# Nanobody mutations against a psyllid tetratricopeptide repeat protein

The target is tetratricopeptide repeat protein 12-like isoform X2 from Diaphorina citri, possibly just one domain of it. The site is mostly helical, mixing charged side chains with leucines, a valine and prolines. The binder is a 114-residue nanobody, numbered sequentially rather than by an antibody scheme.

Target sequence: MMYDFMRSVEIDAMRRFEERKARQDIADHFKANGNKAFQSGQYEAALVQYDKAIEQVRDSPVLYTNRALTLLHLQLYDPVLPDCDKALRLDEDNMKAHLYKARAMHNLGQREEAKEYIRELVEKYPTRRKLVENYTQAFEQE

Starting nanobody: QVQLQESGGGLVQAGGSLRLSCAASGSSIRDKIAGWYRQAPGKQREFVAISVTSLKHYAGSVKGRFTISRDNAKNTVYLQMNSLEPEDTAVYYCNVIQNGVHYWGQGTQVTVSA

Predicted starting complex, target first:
């Protein structure tokens, strides 16, 4: 039944498109709620919302860096690392992910490792040197 | 506000398993950050595991052996501990964050014998 097979493939492709769009719409809703909560200093609520967004969409570097920054505000440093690593797998040049990772390493007591990471970062992205140094200076007191 | 009570600790031989429970009362744990920490004698309290909605993260020393879970209907957080080692010996504490404040249980002793 060639006609039935081709119709089945078309129905399946349309179903997948609609499901992907629905997930993206849901993720956008949660991201917006997370942003509002974050801006209000409600970091626990923001974390829950970004987590719900990531449940729907797993390929957005911004969702992972938003969650990582929220975790940093909550002083929950251990889970920052895998979020930054995920963001970097999606976008290896993501400077927020690099800087949040170094900050988490520092606060976890991996201070020499964080210094080495920062040095390597400046070598790889020399045009970003001032950004990296300013951010590092800001968290060294932590 | 939220009150936490751990249970399920005890003495177990190396290689064995235990399941810890953390019953919460006074507030729901739904959509709250929950976790497990532990403190061995003479050491600082250390992170073991954390759960939010889909986020689960583990200390490197327990990854692959421990699993955090929750049952929102029972308002309870669990820690399944497999392949236990003597260095897992500690008091295990449940933690919930509510309104920026960390709440802790009184802890449950886990002792792993060689």
């Amino acid at each position: 039944m060639m006609y039935d097979f081709m119709r089945s493939v078309e129905i399946d492709a349309m179903r997948r498109f609609e499901e992907r769009k629905a997930r993206q719409d849901i993720a956008d809703h949660f991201k917006a709620n997370g942003n509002k909560a974050f801006q209000s200093g409600q970091y626990e609520a923001a974390l829950v919302q970004y987590d719900k967004a990531i449940e729907q969409v797993r390929d957005s570097p911004v969702l992972y860096t938003n969650r990582a920054l929220t975790l940093l505000h909550l002083q929950l440093y251990d889970p920052v690392l895998p979020d930054c690593d995920k963001a970097l797998r999606l976008d290896e040049d993501n400077m927020k992910a690099h800087l949040y990772k170094a900050r988490a390493m520092h606060n976890l007591g991996q201070r020499e490792e964080a210094k080495e990471y920062i040095r390597e970062l400046v070598e790889k992205y020399p045009t970003r040197r001032k950004l990296v140094e300013n951010y590092t200076q800001a968290f060294e007191q932590e | 506000q939220v009150q936490l009570q751990e249970s399920g600790g005890g003495l177990v031989q190396a290689g064995g398993s235990l399941r810890l429970s953390c019953a919460a009362s006074g507030s729901s744990i739904r959509d709250k950050i929950a976790g497990w920490y532990r403190q061995a004698p003479g050491k600082q309290r250390e992170f073991v595991a954390i759960s939010v909605t889909s986020l689960k993260h583990y200390a490197g020393s327990v990854k692959g052996r421990f699993t955090i879970s929750r049952d929102n209907a029972k308002n309870t957080v669990y820690l399944q501990m497999n392949s236990l080692e003597p260095e897992d010996t500690a008091v295990y504490y449940c933690n919930v964050i509510q309104n920026g404040v960390h709440y802790w249980g009184q802890g449950t002793q886990v002792t792993v014998s060689a």

All structures and effects on binding here are a prediction model's plausible guesses, not measurements.

At the start, the nanobody's CDR2 lies against target D51 and E55 and extends to R67, D78, P79 and P82. CDR1 meets target E44, L47, V48, K52 and L76, while CDR3 reaches E44 and L76. Each round tests one mutation on the running best.

## Contacts across the three loops

Round 1 tries I33->E in CDR1, and predicted binding is much weaker. The binder's I33 rests against target E44, L47 and L76, but with glutamate there the model cannot place the nanobody reliably. A likely reason is that the carboxylate would be stranded between leucines and repelled by E44. I33 stays.

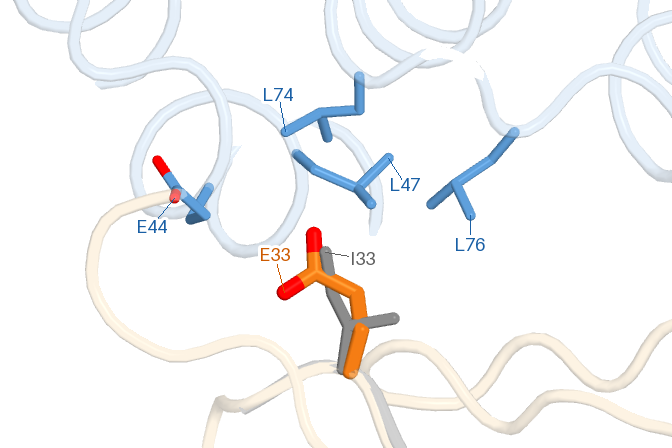
I33->E laid onto the earlier design's pose near target E44, L47, L74 and L76, with the old side chain gray, the new one orange and target residues blue. Throughout, dashed lines are the polar contacts of just the one model drawn; the text counts only contacts that most of the models share.

Round 2 makes H57->N in CDR2, and predicted affinity is higher. The histidine hydrogen-bonds to the backbone of target D78 and touches D78, P79 and P82, whereas asparagine keeps only the P79 contact. Losing contacts does not itself explain a gain, though a smaller side chain may sit more easily against this rigid, proline-rich stretch. The variant becomes the running best.

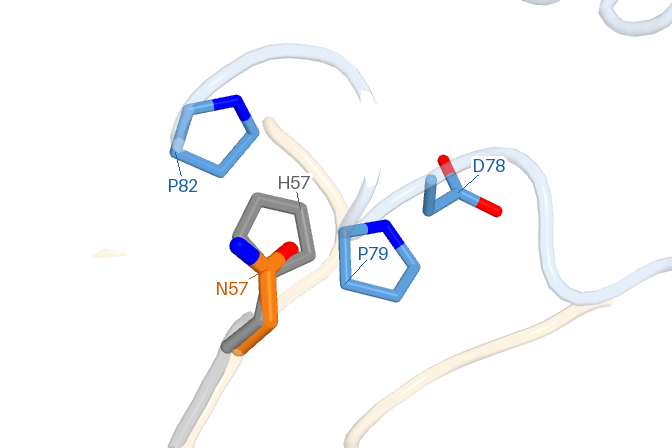
H57->N beside target D78, P79 and P82.

In round 3, N99->H in CDR3 is predicted to be harmless, but no help. Both side chains only graze target E44, so there seems little to gain or lose by the exchange. Binder V52 slips out of contact with target D51 at no apparent cost. N99 is kept.

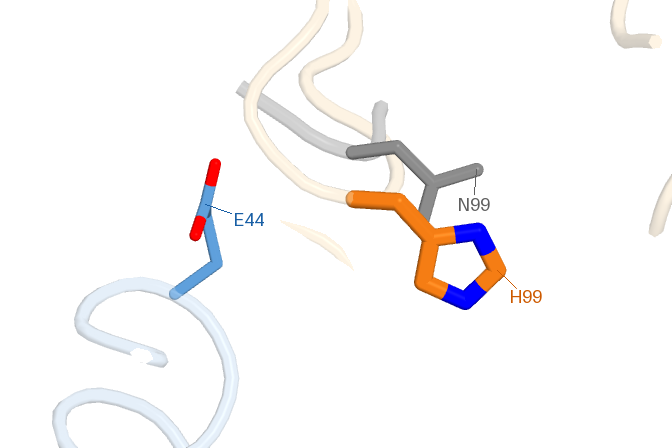
N99->H near target E44.

Round 4 brings T53->R to CDR2, and the modelled interaction gets weaker. The threonine hydrogen-bonds to target D51 and E55, makes a backbone hydrogen bond to D51, and leans on K52. Arginine replaces those bonds with salt bridges to D51 and E55 and lies across V48, D51 and K52.

Elsewhere, binder D31 loses its salt bridge to target K52, and binder I33 and V52 part from target E44 and D51, respectively. The long side chain seems to suit the local charges while unsettling its neighbours, so T53 remains.

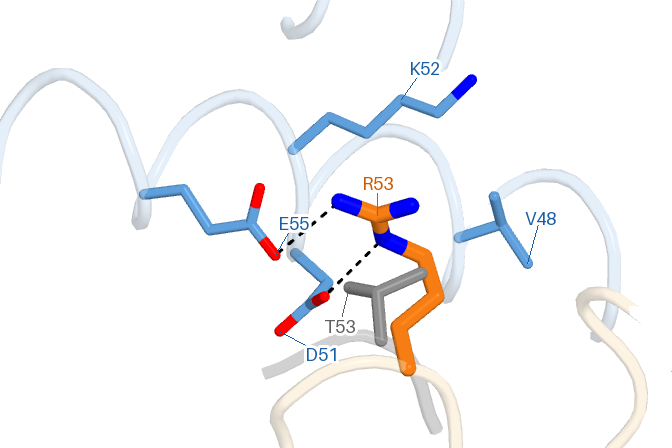
T53->R among target V48, D51, K52 and E55.

With K32->L in CDR1, round 5 leaves predicted binding essentially unchanged. Neither lysine nor leucine makes a lasting contact with the target, which probably explains why removing a charge matters so little. Binder V52 again loses touch with target D51, and K32 is retained.

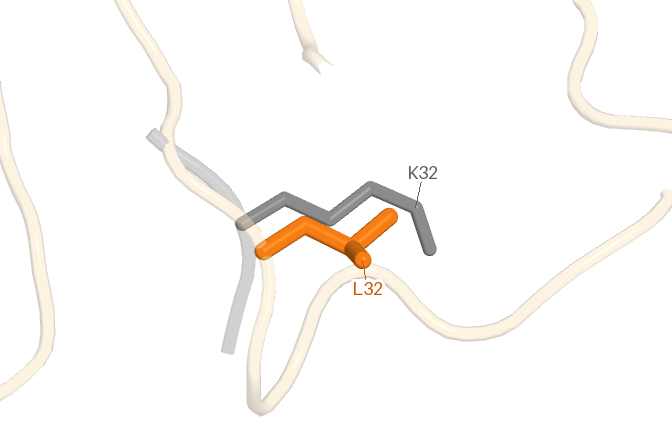
K32->L, with no target residue close enough to be drawn.

## The D51 helix and the neighbouring leucines

Round 6 tests S54->Y in CDR2, and predicted binding is much stronger. The serine hydrogen-bonds to target D51, touches E55, and makes backbone hydrogen bonds to both. Tyrosine keeps the backbone bond to D51 and spreads over D51, K52 and E55. Next door, binder T53 gives up its side-chain hydrogen bonds to D51 and E55.

Charged side chains have carbon stems that a flat ring can cover while their tips stay in water. That coverage plausibly outweighs the lost bonds, which had to compete with water anyway. Y54 joins N57 in the running best.

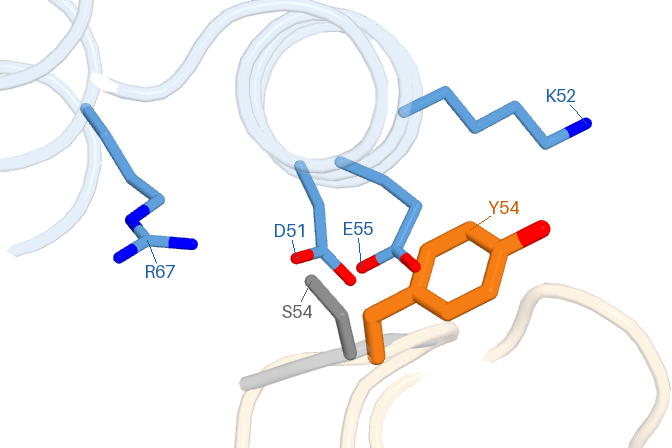
S54->Y with target D51, K52, E55 and R67.

Y54->L, in round 7, is far inferior by the score. Leucine preserves the backbone bond to target D51 and still meets E55, but it trades the ring's contact with D51 and K52 for one with the target's I54. Binder T53 recovers a hydrogen bond to D51, which does not make up the difference. Hydrophobicity alone appears insufficient here, and the tyrosine stays.

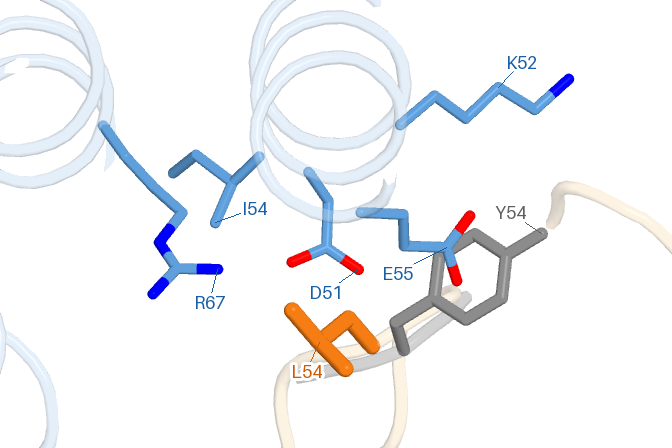
Y54->L with target D51, K52, I54, E55 and R67.

Round 8 shortens a CDR1 side chain with I33->V, and predicted affinity holds about level. In the running best, the isoleucine touches target E44 and L47, while valine touches only L47. Together with the glutamate result, this suggests that a nonpolar group against L47 matters more than reaching E44. With nothing gained, I33 is kept.

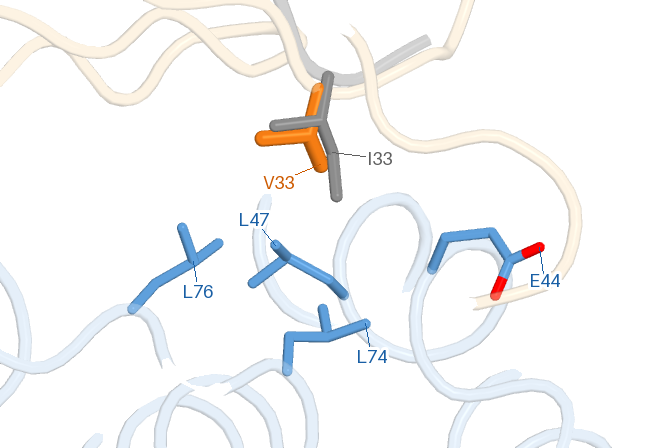
I33->V near target E44, L47, L74 and L76.

In round 9, L55->T in CDR2 is predicted to be very harmful. The leucine lies against target R67 and makes a backbone hydrogen bond to D51. Threonine keeps both and adds hydrogen bonds to D51 and R67.

The rest of the interface shifts too. Binder I50 gains contact with target P79, binder I97 with target L76, and binder H102 hydrogen-bonds to the backbone of target L74. Binder D31, however, loses both target V48 and its salt bridge to K52. Leucine's nonpolar bulk may hold the nanobody in a better position than a short polar group can. L55 remains.

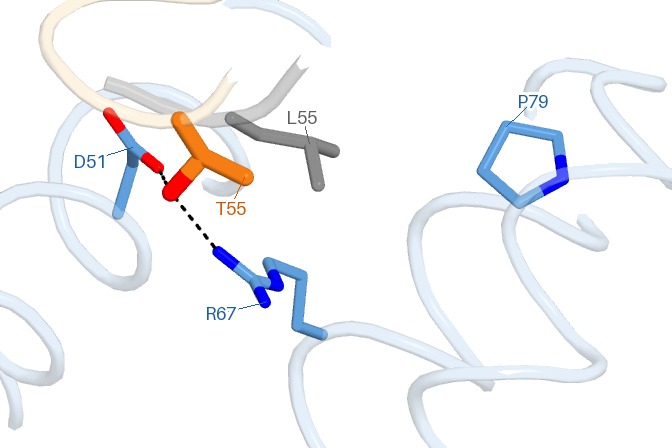
L55->T with target D51, R67 and P79.

Round 10 tries Y54->I, and predicted binding is weaker, though by less than with leucine. The pattern repeats: the backbone bond to target D51 survives, the side chain meets target I54 and E55 instead of covering D51 and K52, and binder T53 regains a hydrogen bond to D51. The contacts do not explain the gap between leucine and isoleucine, but both results point to the value of the broad ring. Y54 stays.

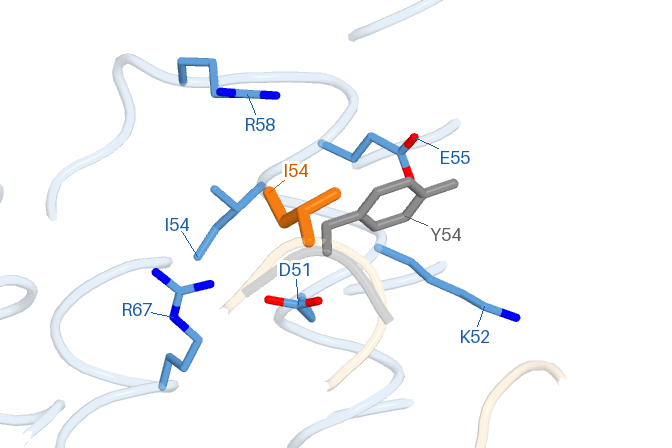
Y54->I on the binder, with target D51, K52, I54, E55, R58 and R67.

## The flanks of the site and the CDR2 loop

Round 11 removes a CDR1 side chain with D31->G, and predicted affinity is lower. The aspartate sits against target V48 and forms a salt bridge with K52, whereas glycine just brushes V48. The lost charge pair is the simplest explanation, although glycine may also loosen the loop. That same bridge disappears with T53->R and L55->T. D31 is retained.

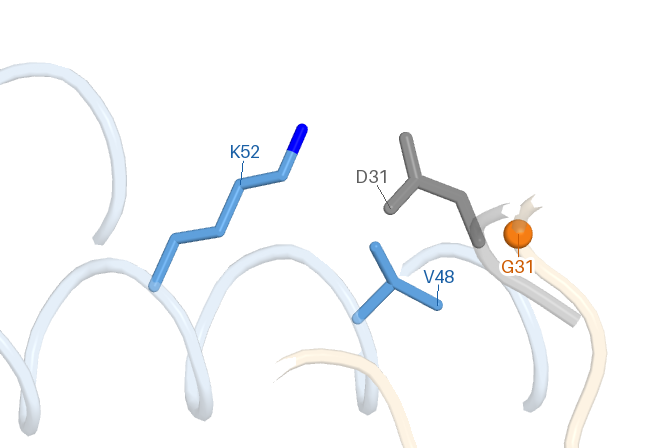
D31->G beside target V48 and K52.

For I97->L in CDR3, round 12 finds that the modelled interaction gets stronger. In the running best, the isoleucine makes only glancing contact with target E44 and L76. Leucine settles against E44, while binder I33 loses its own contact with that residue. Leucine branches farther from the backbone, which may help it reach the carbon stem of the glutamate. L97 is carried forward with Y54 and N57.

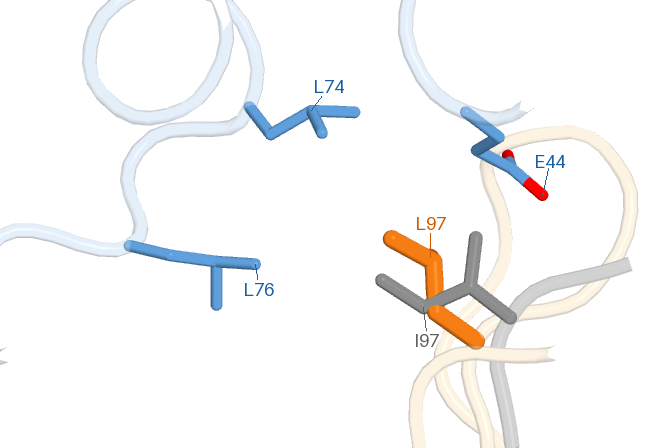
I97->L near target E44, L74 and L76.

Round 13 puts N57->F into CDR2, and the result is inferior by the score. Asparagine touches only target P79, while phenylalanine extends over D78, P79 and P82, much as the original histidine does. Aromatic rings often pair well with proline, but the wider footprint brings no benefit here, perhaps because the bulk hinders the rest of the loop from seating. N57 stays.

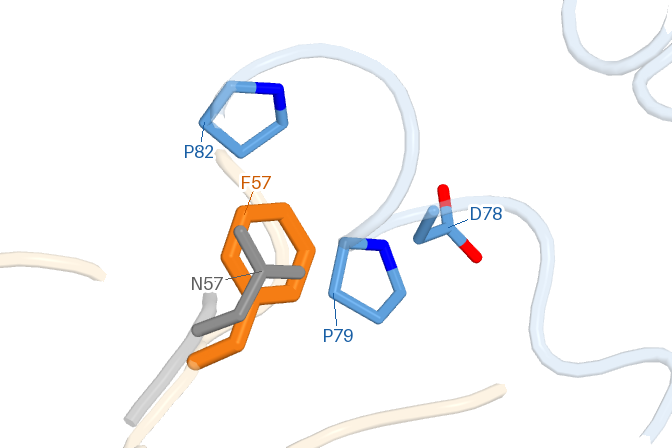
N57->F beside target D78, P79 and P82.

I50->T, tried in CDR2 in round 14, is predicted to be harmful. The isoleucine makes a nonpolar contact with target L76. The smaller, more polar threonine loses it and only skims P79, probably leaving the leucine less well covered. I50 is kept.

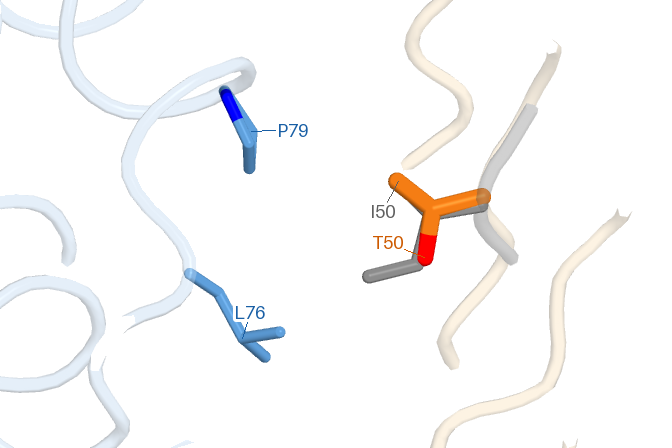
I50->T near target L76 and P79.

Round 15 introduces L55->E, and predicted affinity is much lower. Glutamate keeps the backbone bond to target D51, lies against D51 and R67, and forms salt bridges with target R58 and R67. It also brings its negative charge close to the target's D51 and E55. Binder T53 gains a hydrogen bond to D51 but loses contact with K52.

Repulsion and the cost of shedding water may outweigh the bridges. Since uncharged threonine also fares badly, the shared problem is probably the loss of leucine's nonpolar bulk. L55 stays.

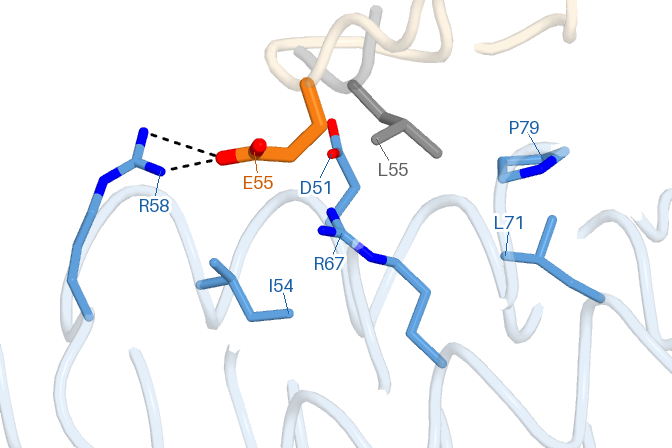
L55->E on the binder, with target D51, I54, R58, R67, L71 and P79.

With N57->Y in round 16, predicted binding is weaker. Tyrosine widens asparagine's contact with target P79 to include D78 and P82, and hydrogen-bonds to the D78 backbone, reproducing the pattern of the starting histidine. Histidine, phenylalanine and tyrosine all trail asparagine, so ring bulk seems unwelcome with or without that bond. N57 remains.

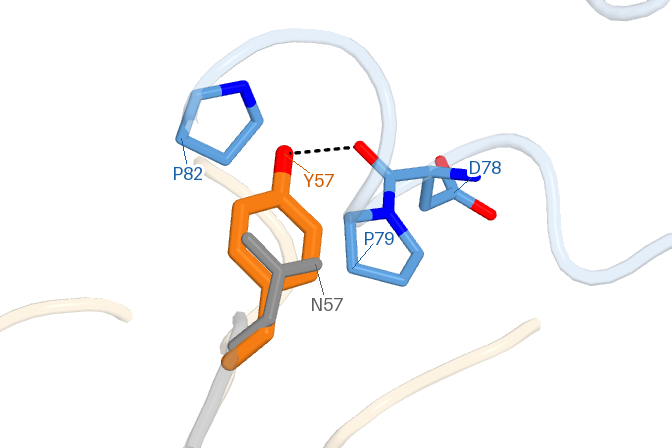
N57->Y beside target D78, P79 and P82.

## What this target wants from a binder

The best design overall carries H57->N + S54->Y + I97->L. It is far superior to the start by the score, and the model is confident of its interface.

Final nanobody: QVQLQESGGGLVQAGGSLRLSCAASGSSIRDKIAGWYRQAPGKQREFVAISVTYLKNYAGSVKGRFTISRDNAKNTVYLQMNSLEPEDTAVYYCNVLQNGVHYWGQGTQVTVSA

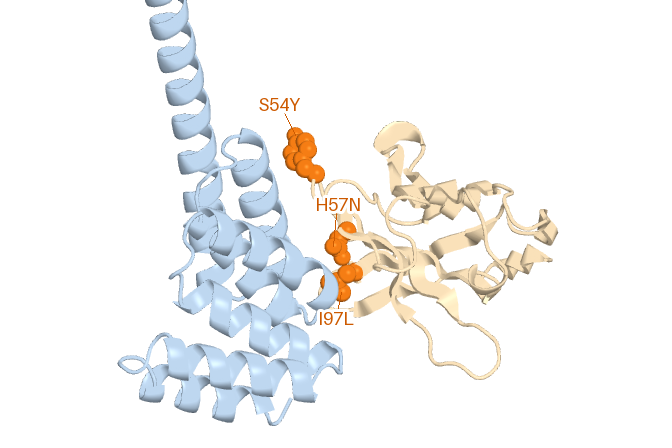
The whole final complex, with the target pale blue, the binder pale orange and the side chains that differ from the start as orange spheres.

The predictions favor a CDR2 whose backbone hydrogen-bonds to target D51 through binder positions 53 to 55. Here they prefer compact threonine at 53, leucine at 55 against target R67, and tyrosine at 54 across target D51, K52 and E55, the source of the largest predicted gain. At 57 they favor a small asparagine beside target P79.

Around that core, they favor aspartate at binder position 31 for target K52, isoleucine or valine at 33 for L47, isoleucine at 50 for L76, and leucine at 97 for E44. Binder V52 against target L47, V48 and D51, framework F47 against D78, and backbone bonds from N99 and G100 to E44 complete the modelled interface. Positions 32 and 99 tolerate the substitutions tried.

The predictions argue against glutamate at 33, polar replacements at 50 or 55, arginine at 53, branched aliphatic side chains at 54, rings at 57, and stripping the side chain from 31. Although the site is rich in charges, they favor well-fitted coverage and the D31 salt bridge over the extra hydrogen bonds and charge pairs tried here.